Mutations in a nanobody designed against a bacterial gamma-glutamylcyclotransferase family protein

Target, a bacterial gamma-glutamylcyclotransferase family protein: MFVYGTLRAGGANHYLLAGQTLVGSARTEPAFEFASLGAYPAMALGGRTSVIGEVYAVDAAGLAKLDWLEGHPEYYRRTPIRLDSGDDVLAYLLSPELIEGHSRIPNGDWMDVQQCEEE

Starting nanobody, numbered sequentially along the chain: EVQLVESGGGLVRAGGSLRLSCAASLRSLFSGRSIVGWFRQDPGKEREFVAAINWLDGSTSYPDSVKGRFTISKDNARNAVYLQMNNLKPEDTAVYYCAVGYTYSYRASSFRYWGQGTQVTVSS

Co-folded model of the target and the binder:
């Protein structure tokens, strides 16, 4: 599972990954829209942003917790994506219509935006 | 396919109480990103915010018009939300809607999924 927002280390929901294995830091291929929804970010299909995040090996119980947090499939959808390494992983994406009108994060790093917004 | 169903409406005298219930057709509709709200509407007017609960942490919000009289609550096991309405007044007469959104804005336009509504009538 590739995580890019509040589930990242230091994020408000990171505790939901307790007991899951960190594989490492990663970036996506530059094929996404990445936007701030205020309290948390969203990836969507389309665009040219390479998103920064972390990859976790998640068991079935962990996956159920993440699906619940993200409102899968009614809000975020668990979706196969490709990293810049060529590896395929799962990530939670919003449909592009749900990020329409929201500020983009062109450098792909939610942690930079969160620092600015919390001033 | 996505449905919210309100129940518990009816006719009650001023000073009385009602409890409204909201059930979701899909369990995942009440999720860690969800804000569940109650709105009410008189004919020809905009929907008025009545109560909201953050599904993740249980925090609640109310406008001054109902504060201290209405209580929103959730039941994780039953996947349901309730609105306890006490000390009802004729001005509380409206159609009451359950809704789900994902932002902290308590405007009706910020909510994505809506129930069909249940009528509440408070007689003098």
């Amino acid at each position: 599972m590739f995580v890019y927002g509040t589930l990242r280390a230091g994020g408000a929901n990171h505790y939901l990954l307790a007991g899951q294995t960190l594989v490492g830091s990663a970036r996506t291929e530059p094929a996404f829209e990445f936007a701030s929804l205020g309290a948390y970010p969203a990836m969507a299909l389309g665009g040219r942003t390479s998103v920064i995040g972390e990859v976790y090996a998640v068991d079935a119980a962990g996956l159920a917790k993440l699906d619940w947090l993200e409102g899968h499939p009614e809000y975020y959808r668990r979706t196969p994506i490709r990293l810049d390494s060529g590896d395929d992983v799962l990530a939670y994406l919003l449909s592009p219509e749900l990020i329409e009108g929201h500020s983009r994060i062109p450098n792909g790093d939610w942690m930079d935006v969160q620092q600015c917004e919390e001033e | 396919e996505v449905q919210l169903v309100e129940s518990g409406g009816g006719l009650v005298r001023a000073g009385g109480s009602l409890r409204l219930s909201c059930a979701a057709s899909l369990r995942s509709l009440f999720s860690g990103r969800s804000i569940v709200g109650w709105f009410r509407q008189d004919p020809g007017k905009e929907r008025e915010f009545v109560a909201a609960i953050n599904w993740l942490d249980g925090s609640t919000s109310y406008p001054d018009s109902v504060k201290g009289r209405f209580t929103i609550s959730k039941d994780n096991a039953r996947n349901a939300v309730y609105l306890q309405m006490n000390n009802l007044k004729p001005e509380d007469t409206a159609v009451y809607y359950c809704a789900v959104g994902y932002t902290y804005s308590y405007r009706a336009s910020s909510f994505r999924y809506w129930g069909q509504g249940t009528q509440v009538t408070v007689s003098s």

All structures and outcomes here were computed, and none was measured in an assay.

Variant 1. Introducing Y102F into the binder sharply lowered its predicted affinity. In the parent, Tyr102 of CDR3 lay against target Tyr75 and hydrogen-bonded through its backbone to target Tyr40. The variant could not be placed reliably on the target. Phenylalanine lacks only the hydroxyl, which suggested that this polar group mattered, although no hydrogen bond from it was identified.

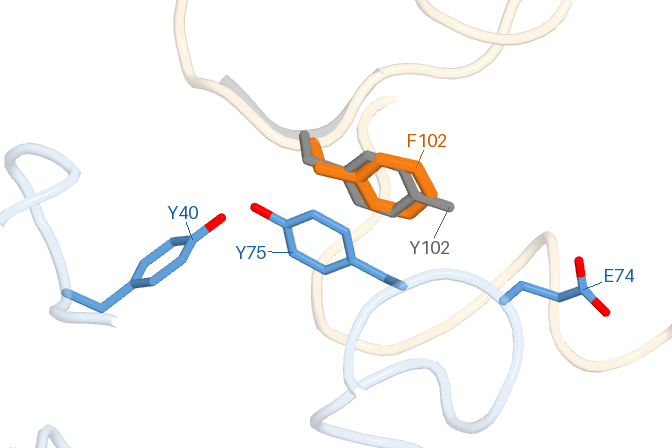
Y102F beside target Tyr40, Glu74 and Tyr75, with the old side chain in gray, the new one in orange and target residues in blue. In every panel, a dashed line is a polar contact in that particular model; the text goes by what most predictions agree on, which may be fewer bonds.

Variant 2. If L56F were made, binding would be expected to suffer severely. Leu56 of CDR2 rested on target Trp68, whereas the phenylalanine variant gave no dependable model of the complex. A larger, rigid ring may have fitted this hydrophobic contact less well.

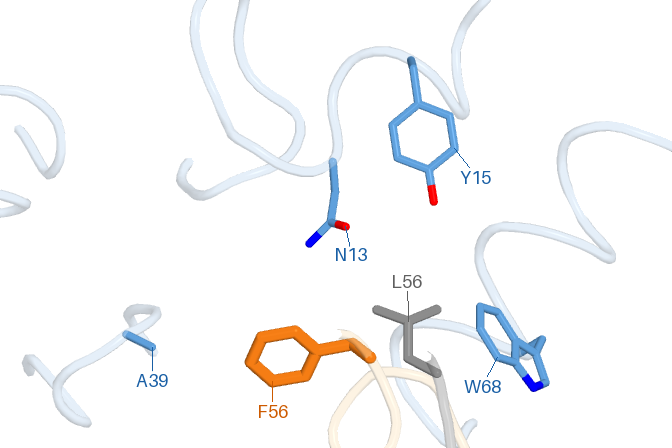
L56F with target Asn13, Tyr15, Ala39 and Trp68.

Variant 3. For Y102H, the prediction was that binding deteriorated. Histidine preserved the backbone hydrogen bond to target Tyr40 and the contact with Tyr75, but binder Ser28 lost its hydrogen bond to target Glu74. A ring bearing polar atoms appeared to be a partial substitute for tyrosine.

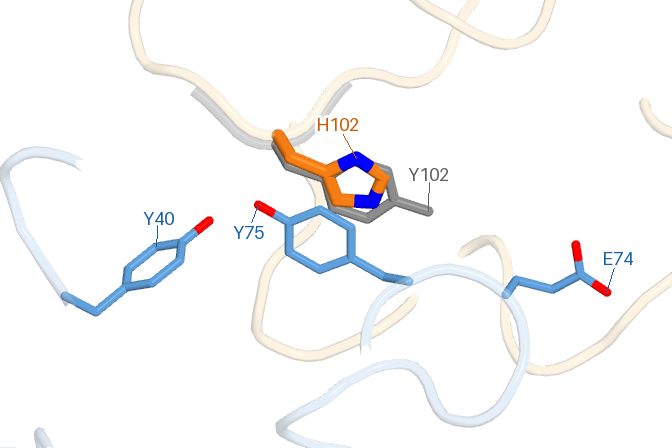
Y102H with target Tyr40, Glu74 and Tyr75.

Variant 4. With L56I in place, the binder was predicted to hold the target more loosely. Isoleucine lay against target Trp68 just as leucine had, so the contacts did not explain the decline. The two are isomers, which hinted that shape mattered here as well as hydrophobicity.

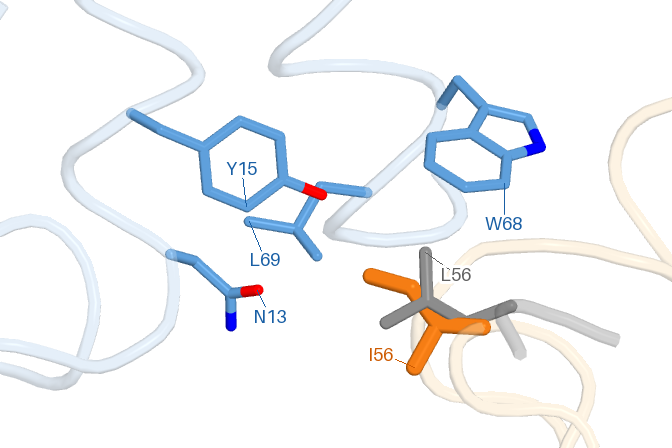
L56I with target Asn13, Tyr15, Trp68 and Leu69.

Variant 5. Introducing W55I raised the predicted affinity. Trp55 of CDR2 had packed against target Trp68, which the smaller isoleucine only grazed. Closer contact therefore could not account for the gain, but removing the bulky indole may have let neighbouring binder residues settle around Trp68. This variant became the parent.

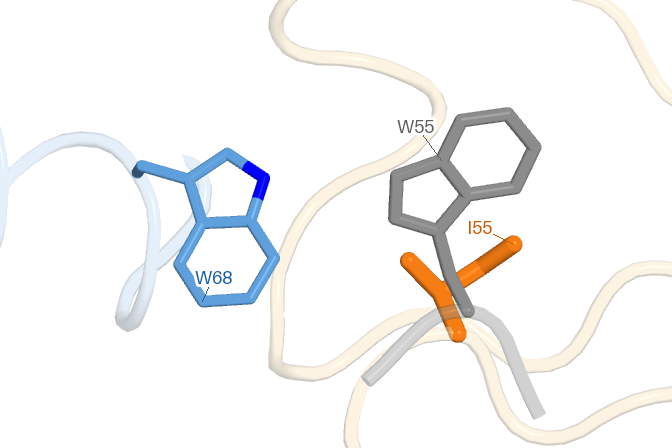
W55I with target Trp68.

Variant 6. Were R33H made, binding would be expected to weaken. Arg33 of CDR1 formed a salt bridge with target Glu70, a hydrogen bond to Thr6 and a backbone pairing with Leu69, while lying against Tyr40, Leu69 and Tyr75. Histidine kept the backbone pairing and the tyrosine contacts and added one with target Tyr76. However, it lost the Thr6 bond and the packing on Leu69, and an ordinary hydrogen bond replaced the salt bridge. The shorter, largely neutral side chain probably lacked the reach and charge this site favored.

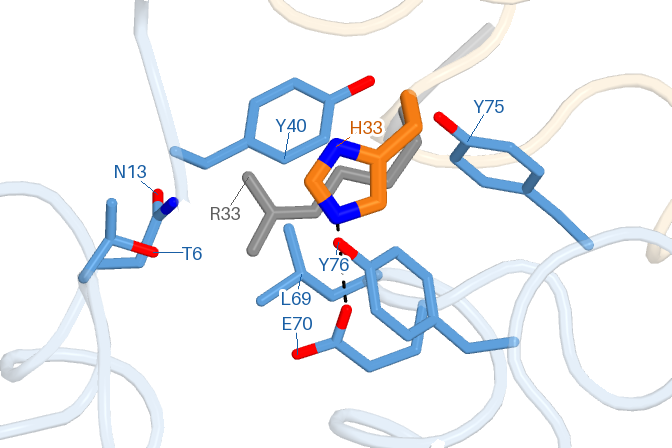
R33H with target Thr6, Tyr40, Leu69, Glu70, Tyr75 and Tyr76.

Variant 7. For L56F, now on the parent carrying W55I, the computed result was poorer binding. Leu56 here contacted target Trp68 and Leu69, and phenylalanine kept both while also reaching Asn13. The added contact brought no benefit, possibly because the ring pressed a nonpolar face against a polar amide.

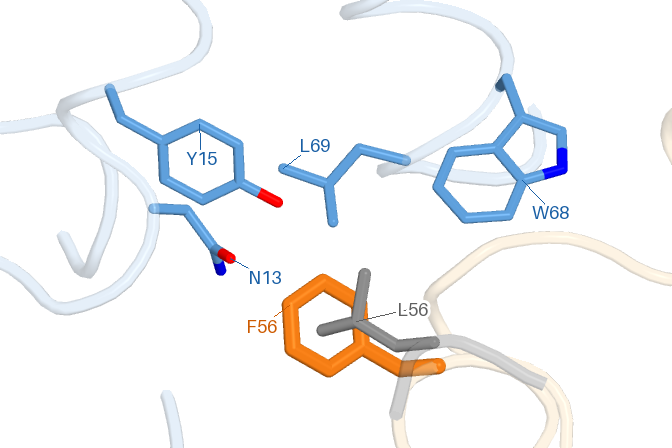
L56F with target Asn13, Tyr15, Trp68 and Leu69.

Variant 8. Once Y102S was made, the binder was predicted to bind far more loosely. No reliable complex emerged, and serine was presumably too short to cover target Tyr75 as Tyr102 had. A ring alone and a hydroxyl alone had now both fared worse than the polar ring of histidine, suggesting that the position needed both aromatic bulk and polarity.

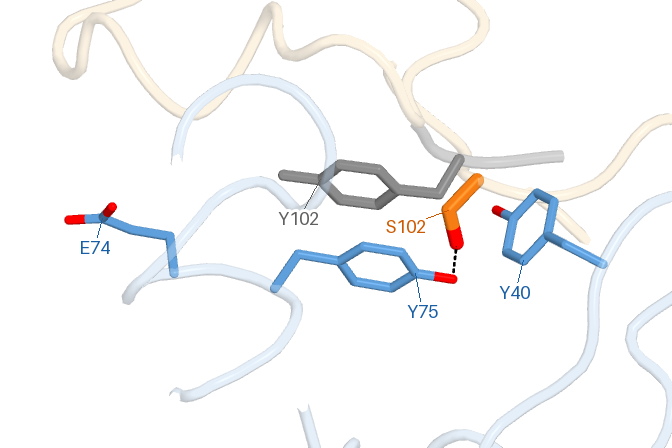
Y102S with target Tyr40, Glu74 and Tyr75.

Variant 9. Introducing S31G increased the modelled affinity. Ser31 of CDR1 had only brushed target Trp68, Leu69, Glu70 and Gly71, and glycine stayed in light contact with Trp68 and Leu69. The gains appeared nearby: binder Arg27 came to rest on target Trp68, while binder Ser28 met Gly71 and hydrogen-bonded to the His72 backbone. The space and backbone freedom of glycine probably let the loop seat more closely. The mutation was carried forward.

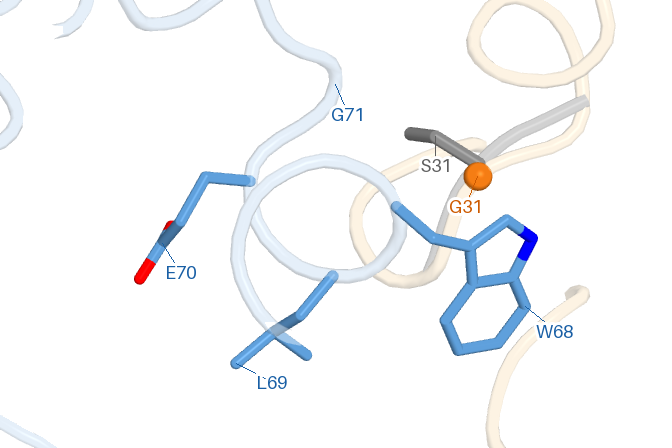
S31G with target Trp68, Leu69, Glu70 and Gly71.

Variant 10. If G31W were made, binding would be expected to fall steeply. Where glycine had made little contact, tryptophan pressed against target Trp68, Gly71, Glu74 and Tyr75. Meanwhile, binder Leu26, Arg27 and Ser28 lost their packing on target Glu74, Trp68 and Gly71, respectively. The indole seemed to gain its contacts by displacing the rest of CDR1.

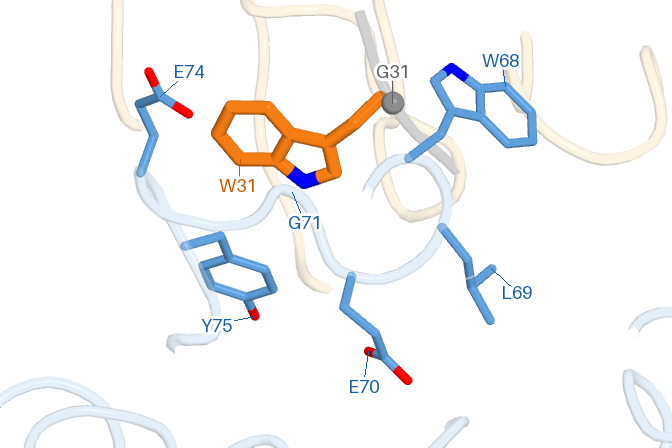
G31W with target Trp68, Gly71, Glu74 and Tyr75.

Variant 11. For R27Y, the prediction was a marked deterioration in binding. Arg27 of CDR1 had lain on target Trp68, and the tyrosine variant yielded no trustworthy binding arrangement. A flexible, positively charged side chain can sit favorably beside an indole, and a rigid, neutral ring may have been unable to do the same here.

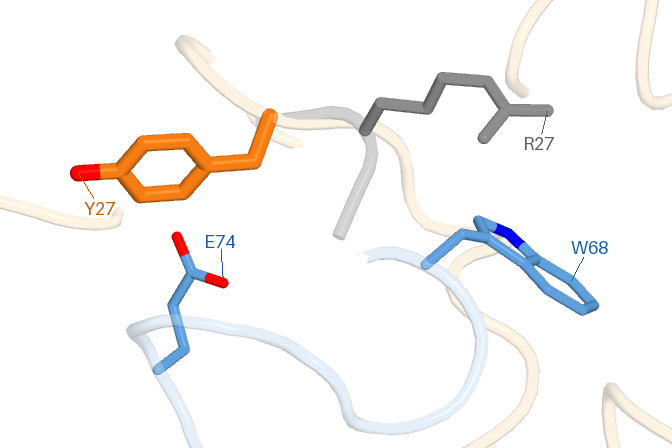
R27Y laid onto the parent's pose, with target Trp68 and Glu74.

Variant 12. With L56R in place, the binder was predicted to grip the target much more weakly. Leucine had contacted target Trp68 and Leu69, but with arginine the position of the binder became uncertain. A long, charged side chain was probably a poor match for this compact nonpolar site.

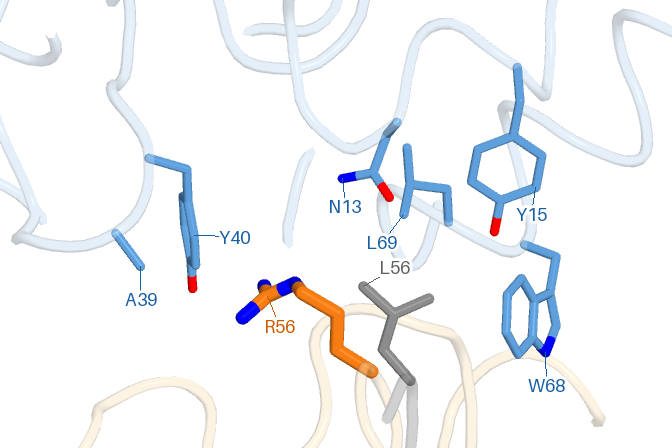
L56R laid onto the parent's pose, with target Asn13, Tyr15, Tyr40, Trp68 and Leu69.

Variant 13. Introducing L56Y reduced the predicted affinity. Tyrosine contacted and hydrogen-bonded to target Asn13 and still touched Leu69, but gave up leucine's contact with Trp68. The new polar interaction apparently did not compensate. Together with the phenylalanine, isoleucine and arginine variants, this pointed to a preference for the particular size and shape of leucine.

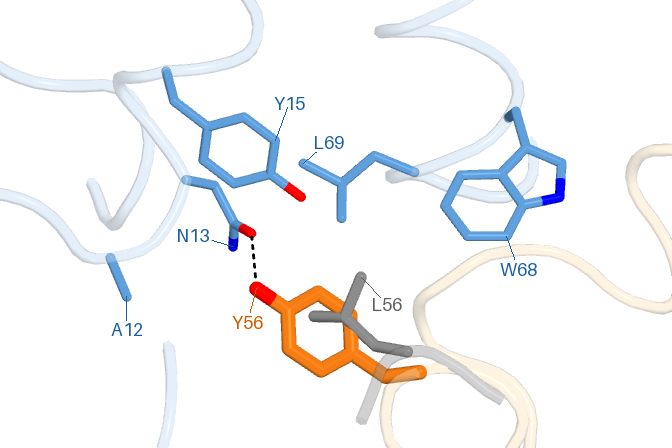
L56Y with target Asn13, Tyr15, Trp68 and Leu69.

Variant 14. Were S28T made, binding would be expected to improve. Ser28 of CDR1 touched target Gly71 and hydrogen-bonded to Glu74 and the His72 backbone. Threonine retained all of this and also packed against target Asp67 and His72. Its extra methyl group probably filled spare room while the hydroxyl kept its partners. This variant became the parent.

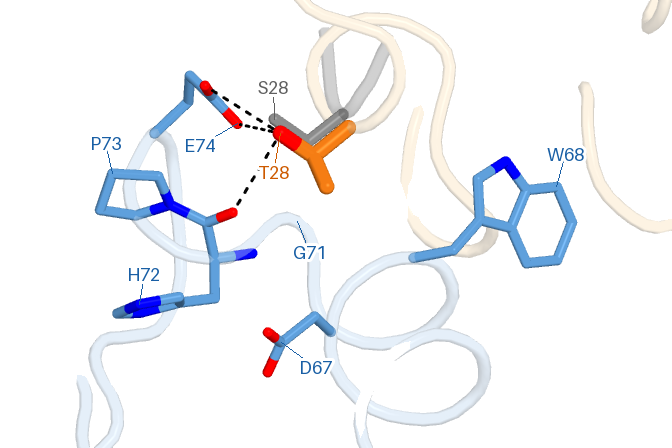
S28T with target Asp67, Gly71, His72 and Glu74.

Variant 15. For F30W, the computed result was a large loss of binding. Both residues at this CDR1 position hydrogen-bonded to target Trp68 through the binder backbone. Elsewhere, binder Thr28 lost contact with target Asp67, and binder Ile55 with Trp68. The effect was probably indirect, with the larger ring disturbing how the binder's own loops packed.

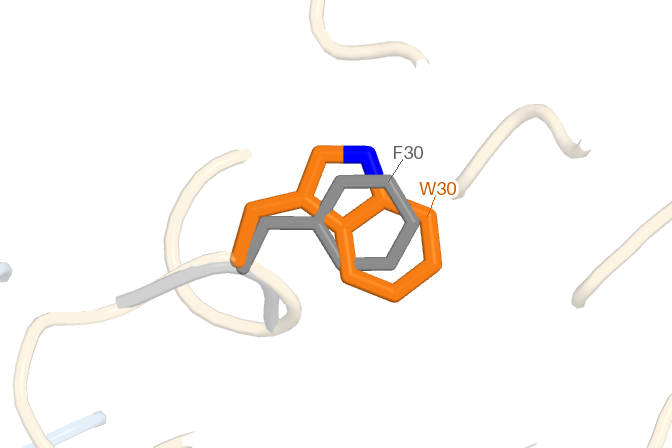
F30W, with no target residue close enough to be drawn.

Variant 16. Once R112K was made, the binder was predicted to bind about as before. Arg112 of CDR3 had rested on target Leu98, whereas lysine instead hydrogen-bonded to the backbone of target Glu74. One interaction seemed to offset the other, and the parent was retained.

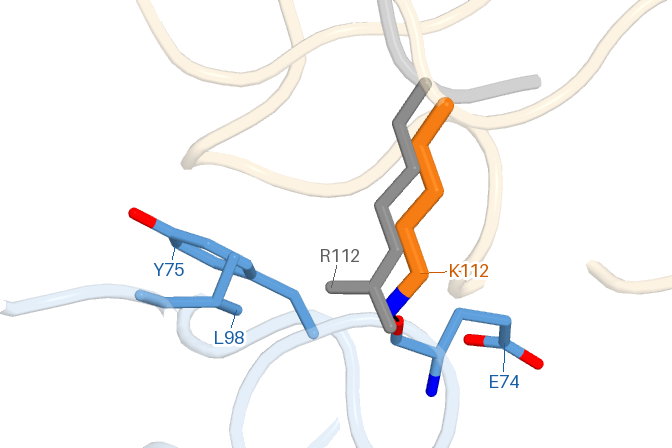
R112K with target Glu74, Tyr75 and Leu98.

Variant 17. Introducing R27K left the predicted affinity essentially unchanged. Lysine only skimmed target Trp68, on which arginine had packed. Given the result with tyrosine, flexibility or positive charge appeared more important here than close packing. The parent kept Arg27.

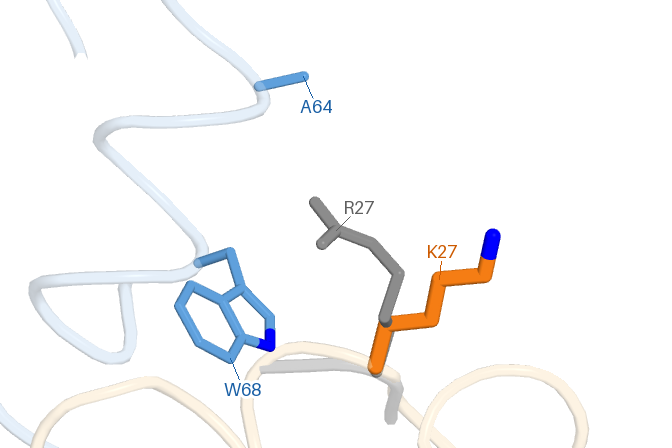
R27K with target Ala64 and Trp68.

Variant 18. If R33M were made, binding would be expected to be severely compromised. The variant produced no credible model of the complex. Methionine is long and flexible, but could not replace arginine's salt bridge to target Glu70 or its hydrogen bond to Thr6. Histidine, which still bonded to Glu70, had lost less, suggesting that polar interactions were central at this position.

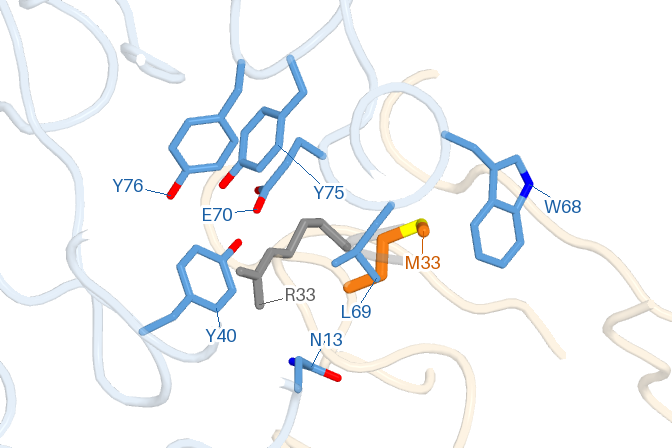
R33M with target Tyr40, Leu69, Glu70, Tyr75 and Tyr76.

The best design overall was variant 14, carrying S28T/S31G/W55I. It was predicted to bind far better than the starting nanobody, with a confidently modelled interface.

Final sequence: EVQLVESGGGLVRAGGSLRLSCAASLRTLFGGRSIVGWFRQDPGKEREFVAAINILDGSTSYPDSVKGRFTISKDNARNAVYLQMNNLKPEDTAVYYCAVGYTYSYRASSFRYWGQGTQVTVSS

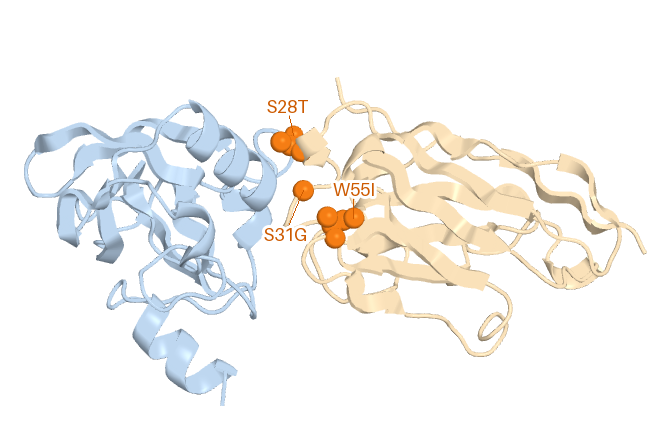
The final complex, with the target in pale blue, the binder in pale orange and the side chains that differ from the start as orange spheres.

The predictions favored a binder whose CDR1 lay closely along the target helix from Asp67 to Glu70 and the following loop through Tyr75. Binder Arg33 supplied a long, positively charged side chain for target Glu70 and Thr6, while the backbones of binder Phe30, Gly32 and Arg33 hydrogen-bonded to target Trp68 or Leu69. Position 28 did best with threonine, offering a hydroxyl for target His72 and Glu74 plus a little nonpolar bulk, and position 31 with glycine. Binder Leu26, Leu29 and Tyr113 also contacted target Glu74 but were not varied.

Around target Trp68, the predictions favored moderately sized aliphatic residues in CDR2, Ile55 and specifically Leu56, and a flexible basic residue at binder position 27. In CDR3 they favored the polar aromatic Tyr102 against target Tyr75, while position 112 accepted arginine or lysine. They disfavored enlarging binder positions 30, 31 or 56, placing tyrosine at 27, removing the charge at 33, and losing either the ring or the hydroxyl at 102. Extra contacts from a bulky side chain did not help when they came at the expense of neighbouring residues.